Client: A phenylalanine on one of the target's helices marks this site, with other aromatic residues and an acidic stretch nearby. The target is a DUF2508 family protein from Acinetobacter, and the binder is a nanobody.

The target sequence is: MHAEQLSQEKYDALLNQYMQIIQNTKVVLDSEDTSSTFAEQNKAFCERINAYQDIKKISEENKQLENASHMLLAANYYLERQSKSLELGGFSDSPFCKRK

The starting nanobody is: DVQLVESGGGLVQPGGSLRLSCAASGFTFSHYVMGWFRQAPGKEREFIGAIEGGDGETFYAISEKGRFTISRDNSKNTLYLQMNSLRPEDTAVYYCAKLTMKFGWLPEDVQYWGQGTLVTVSS

A model of the two together, with the target as the first chain:
Amino acid sequence: MHAEQLSQEKYDALLNQYMQIIQNTKVVLDSEDTSSTFAEQNKAFCERINAYQDIKKISEENKQLENASHMLLAANYYLERQSKSLELGGFSDSPFCKRK
Amino acid sequence: DVQLVESGGGLVQPGGSLRLSCAASGFTFSHYVMGWFRQAPGKEREFIGAIEGGDGETFYAISEKGRFTISRDNSKNTLYLQMNSLRPEDTAVYYCAKLTMKFGWLPEDVQYWGQGTLVTVSS
């Protein structure tokens, strides 16, 4: 299957959806002392990773669209730091986030 | 103020055992992944393992071969590292770490470090 070409409007809508997911995780994950349980933090962490992966995918497939190259760089930065962290622990996937 | 205070380090013979403790304060201990790292002279900090909040499932660096056991007691806000069958290459400063779920186990992703406790394995 070839990569799907998106209109600017559809790309913006998907990007906004994924960015909202990431924004919603900040209260849980970025706080110095959250009221969220570990289970809630783990769920939020997995959602953040998946959102960045989705941003990477739609941006790679649509580099010609406004913001796509910028968002691809941002997603790669986050995902490469995650990958480096996993390698230091000897993991290929996060032990806290086992999703497909 | 978040504080992590390690204790229990010292000189031990090869093949010996040592139990490290980390007393935590200033945050809701049970909500956070806690980890152990170590730093041998001239080397970067190395991830040893982590224990989940709540019921405390543990995860260990793949280089660990089952000699170390991490546990926690949430009622005492205390993290433990049981080290068995110690070898000279285990000589290092051992650090307790409060982790967030942002990125993982990179030293740069640790939110707070303890001061460290020295473990020396030597004849």

Consultant: Every structure here is a computed model, and every binding outcome is a prediction from those models, not a measurement. Numbering runs sequentially along each chain and follows no antibody scheme. Each variant is compared with the parent, meaning the best design so far.

Client: Is the CDR3 combination K102F, F103H and L106F deleterious to binding?

Consultant: Yes, it is predicted to be deleterious. In the parent, K102 lies against target D30 and its backbone hydrogen-bonds to Y78. F103 rests on target Y78 and R81, and L106 on target K84, S85 and L88. The variant cannot be placed reliably, and no single mutation can be blamed.

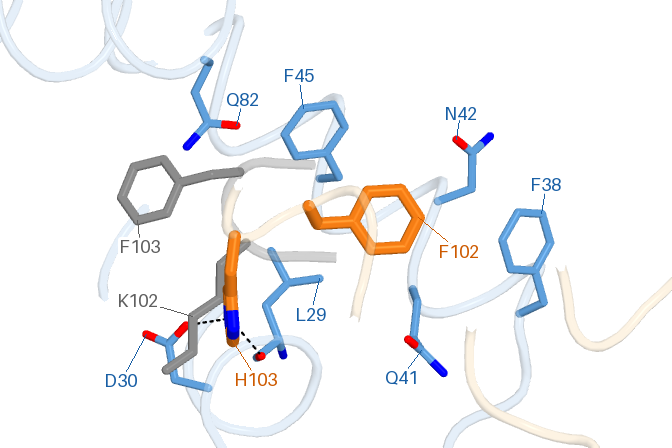
K102F and F103H near target D30, F45 and Q82, with old side chains in gray, new ones in orange and target residues in blue. In every panel, a dashed line is a polar contact in that particular model; the text counts only contacts that most of the models share.

Client: Would Y112M, in CDR3, help or hurt the interaction?

Consultant: Neither, really, in the prediction, so the parent stays. The tyrosine hydrogen-bonds to target E32, whereas methionine finds no lasting partner. Binder L106 also trades target L88 for R81. That hydrogen bond appears dispensable.

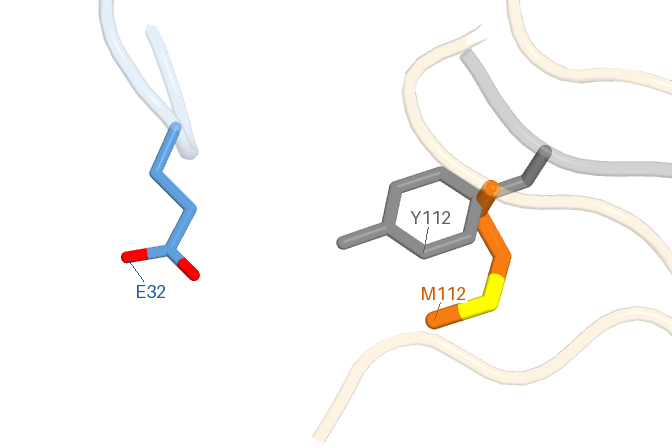
Y112M beside target E32.

Client: What's the effect of K102R on binding?

Consultant: Neutral, as modeled, and lysine stays. Arginine keeps the backbone hydrogen bond to target Y78 and forms a salt bridge with D30. A salt bridge need not bring a net gain, perhaps because both charges must give up some water to form it.

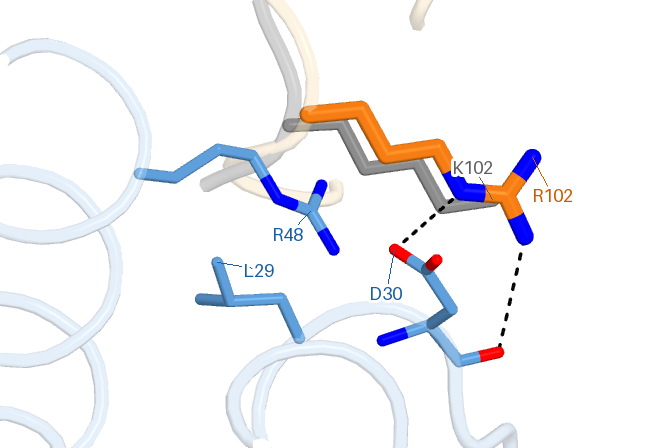
K102R with target L29, D30 and R48.

Client: Is K102I with F103G and L106F deleterious?

Consultant: Yes, predicted binding is weaker. The mutations remove the lysine beside target D30, delete the ring against target Y78 and R81, and enlarge the side chain facing target S85 and L88. The modeled placement is too uncertain to show which matters.

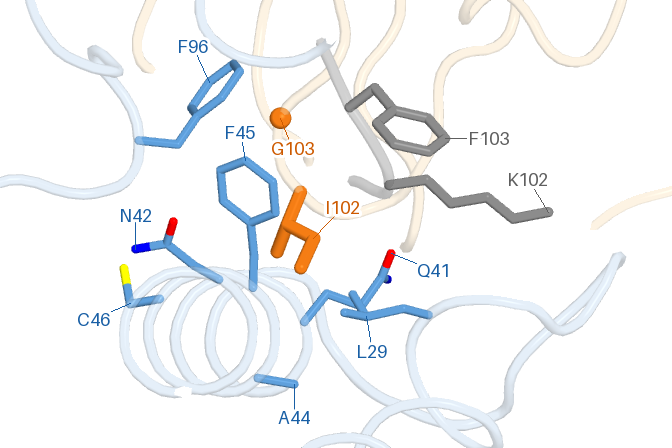
K102I and F103G laid onto the parent's pose, near target L29, Q41, F45 and F96.

Client: Would K102D help or hurt?

Consultant: It is predicted to help, and this variant becomes the parent. Aspartate forms a salt bridge with target R48, hydrogen-bonds to Y78 and sits against F45. Binder F103 also gains contact with target Q82, and binder Y112 settles against target E32. The lysine's old neighbor, target D30, now faces a like charge, but the pairing with R48 seems to outweigh that cost.

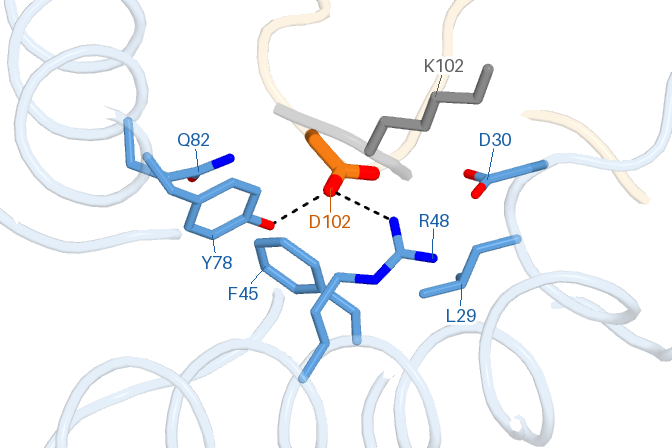
K102D among target D30, F45, R48 and Y78.

Client: What's the effect of G53I and F59V in CDR2, together with Y112R?

Consultant: Strongly negative, by prediction. In the parent, G53 grazes target F38, F59 lies over target F91, P95 and F96, and Y112 bonds to target E32. Valine could leave that hydrophobic loop poorly covered, or isoleucine could crowd F38, but there is no dependable pose to settle it.

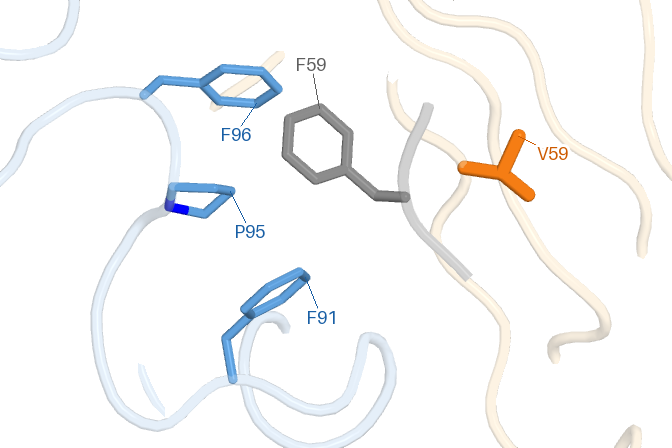
F59V facing target F91, P95 and F96.

Client: Is D102H deleterious to binding?

Consultant: Yes, in the model it is. Histidine stays against target F45, touches L29 and hydrogen-bonds to D30, but gives up the salt bridge to R48 and the bond to Y78. Binder H31, M101 and F103 lose contacts too. Engaging target D30 from here seems a poor exchange.

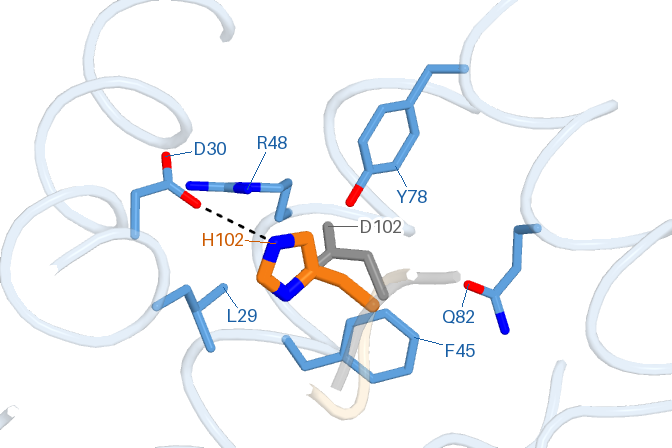
D102H with target L29, D30, F45 and R48.

Client: Would Y32L in CDR1, with D102F and W105L in CDR3, help or hurt?

Consultant: They are expected to hurt badly. Binder Y32 hydrogen-bonds to the backbone of target S31, E32 and T34, while binder D102 pairs with target R48. W105 spreads across target S85, L86, F91, P95 and F96. The replacements lack the hydroxyl, the charge and the broad indole ring, respectively. No trustworthy pose emerges, and the losses cannot be separated.

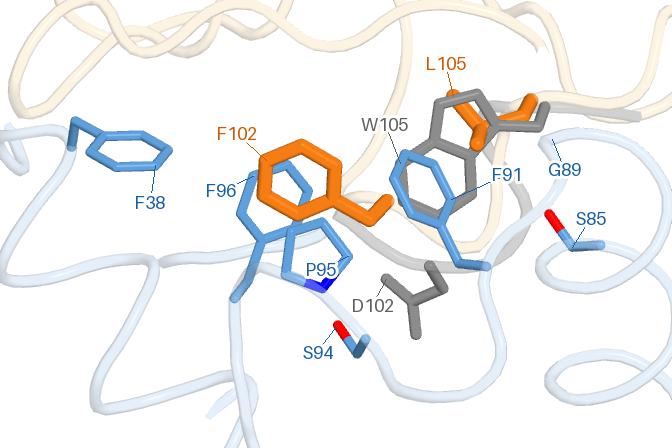
D102F and W105L laid onto the parent's pose, near target F38, S85, F91 and F96.

Client: What's the effect of E52G and G53P in CDR2, plus D102N?

Consultant: Negative, as computed. E52 lies against target F38 and F96, whereas glycine only brushes F96. The proline meets target F38, but binder V33 loses it. Asparagine keeps the hydrogen bond to target Y78 without the salt bridge to R48. That fits a need for negative charge, though the CDR2 mutations may share the blame.

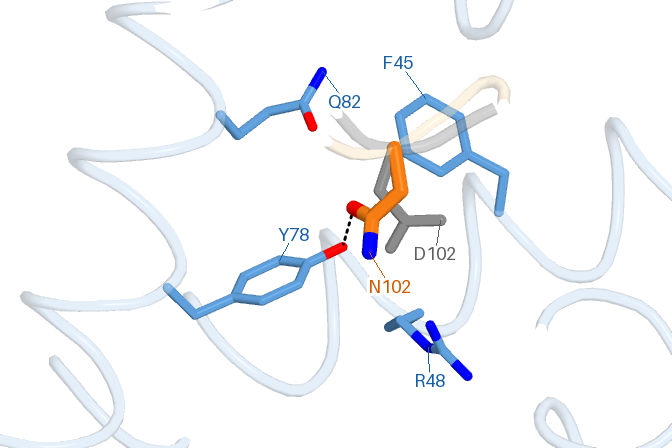
D102N with target F45, R48 and Y78.

Client: Is the combination D102E, L106H and Y112H deleterious?

Consultant: No, it is predicted to be neutral, and the parent is kept. Glutamate reproduces the aspartate's contacts with target R48, Y78 and F45. Binder H106 keeps target L88 but not S85, and binder H112 still hydrogen-bonds to target E32. Either acidic side chain seems able to serve at 102.

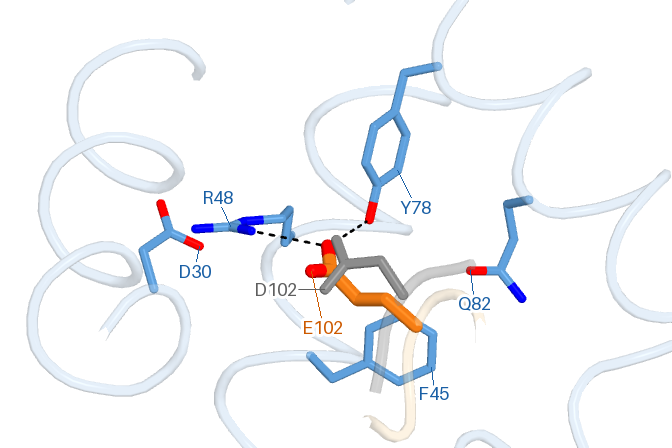
D102E among target D30, F45, R48 and Y78.

Client: Would D102S help or hurt?

Consultant: Hurt, according to the prediction. Serine hydrogen-bonds to target D30 and the backbone of L29, abandoning R48, Y78 and F45. Binder M101, F103 and W105 also shed contacts. As with histidine, new hydrogen bonds apparently fail to replace what the carboxylate provides.

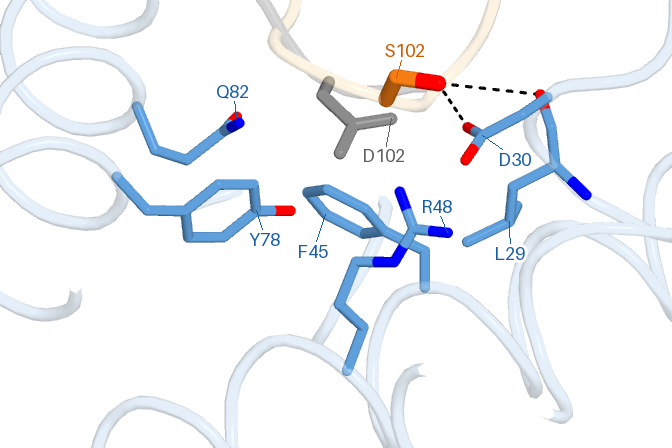
D102S with target L29, D30, R48 and Y78.

Client: What's the effect of M101T, in CDR3?

Consultant: Negative, by a large predicted margin. Methionine nestles among target L29, F38, Q41, N42, F45 and F96, and with threonine the complex has no convincing arrangement. A long, flexible, nonpolar side chain suits this largely hydrophobic pocket, which a short, branched, polar one probably cannot fill.

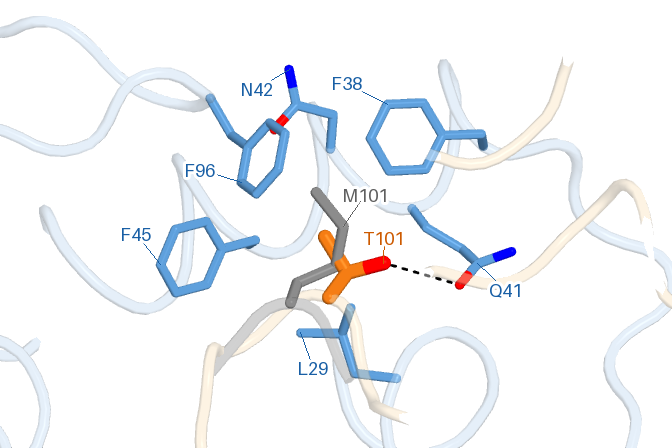
M101T amid target L29, F38, F45 and F96.

Client: Is H31K in CDR1, with F103G and L106F, deleterious?

Consultant: Yes, severely so in the prediction. Binder H31 hydrogen-bonds to the backbone of target T34 and S36 and lies along that loop. F103 and L106 meet the target helix that carries Y78 and S85. Both regions change at once and the variant's placement is unreliable, so the cause stays open.

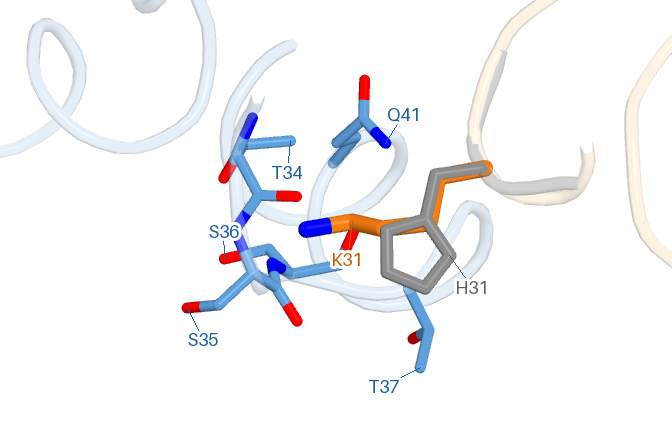
H31K laid onto the parent's pose, beside target T34, S36, T37 and Q41.

Client: Would G26H and H31Q in CDR1, with T100R in CDR3, help or hurt?

Consultant: Help, as modeled, and all three pass into the new parent. T100 has no steady partner, whereas arginine forms a salt bridge with target D30, albeit near the like charge of target R48. Q31 exchanges the histidine's bonds to the backbone of target T34 and S36 for one to the backbone of F38. G26 skims target D33, and H26 makes no lasting contact. Binder Y32 also shifts its contacts toward target D33 and Q41. The arginine may offset the negative charge where target D30 meets binder D102, but no variant isolates its contribution.

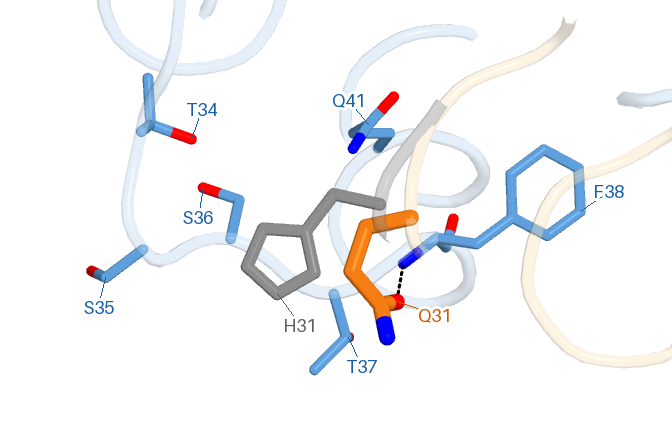
H31Q with target T34, S36, T37, F38 and Q41.

Client: What's the effect of V33M, in CDR1?

Consultant: Positive, with a large predicted gain, and it is carried forward. Valine and methionine both contact target F38 and F96, and binder W105 loses target P95, so the contacts alone don't explain the gain. Plausibly, the longer, sulfur-containing side chain fits more snugly against those aromatic rings.

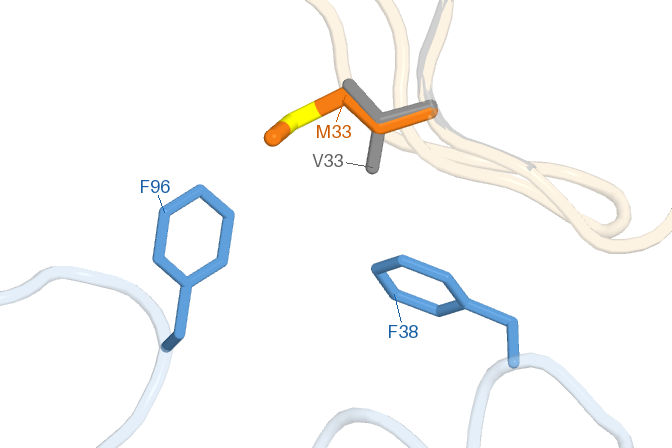
V33M against target F38 and F96.

Client: Is F103G deleterious on its own?

Consultant: No, it is computed to be neutral, and the parent keeps phenylalanine. Glycine loses the packing against target Y78, R81 and Q82 but retains the backbone hydrogen bond to Q82. The ring seems to add little in this parent. That casts some suspicion on the mutations that accompany F103G in earlier variants, although those have different parents.

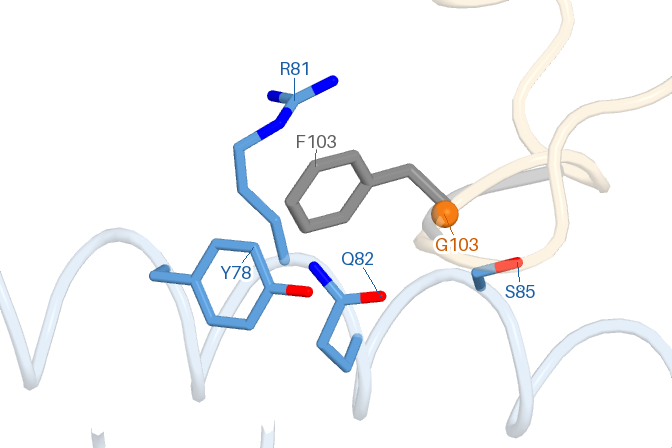
F103G beside target Y78, R81 and Q82.

Client: Would G53D help or hurt?

Consultant: It is predicted to hurt. Aspartate presses on target F38, which glycine scarcely reaches. Binder Y32 loses its hydrogen bond to target D33 and its contact with Q41, and framework residue I62 of the binder slips from target G90 to G89. A charge against a nonpolar ring is probably costly, or there may be little room for any side chain.

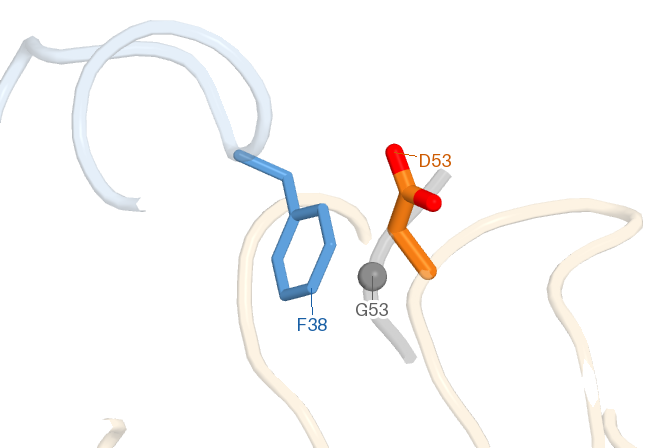
G53D next to target F38.

Client: Which design comes out best overall?

Consultant: The one carrying G26H, H31Q, V33M, T100R and K102D. It is predicted to bind far better than the start, and its interface is modeled with confidence.

Its sequence is: DVQLVESGGGLVQPGGSLRLSCAASHFTFSQYMMGWFRQAPGKEREFIGAIEGGDGETFYAISEKGRFTISRDNSKNTLYLQMNSLRPEDTAVYYCAKLRMDFGWLPEDVQYWGQGTLVTVSS

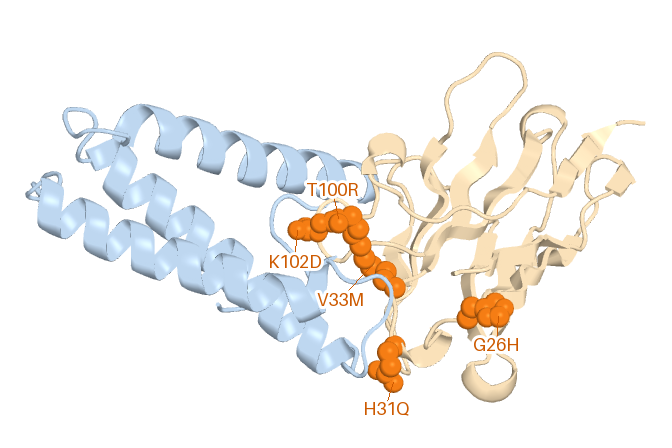
The whole final complex, with the target in pale blue, the binder in pale orange and side chains that differ from the start as orange spheres.

Client: So what does this target want from a binder?

Consultant: The predictions favor long, flexible, nonpolar side chains against its phenylalanines: binder M101 in the pocket lined by target L29, F38, F45 and F96, and binder M33 against target F38 and F96. They also favor an acidic residue at binder 102, paired with target R48 and Y78 despite the nearby D30. Single mutations support all three positions.

The evidence is less direct for binder R100 opposite target D30, for the polar groups of binder Q31 and Y32 along target D33 to Q41, and for the aromatic rings of binder F59 and W105 over target F91 and F96. Those positions change only in combinations. Binder 103 and 112 appear tolerant, even though both touch the target.

The predictions argue against a short polar residue at binder 101, a neutral or positive one at 102, and aspartate at 53, where glycine remains the safest choice. L106F also deserves caution: it never appears alone, but every variant containing it has weaker predicted binding.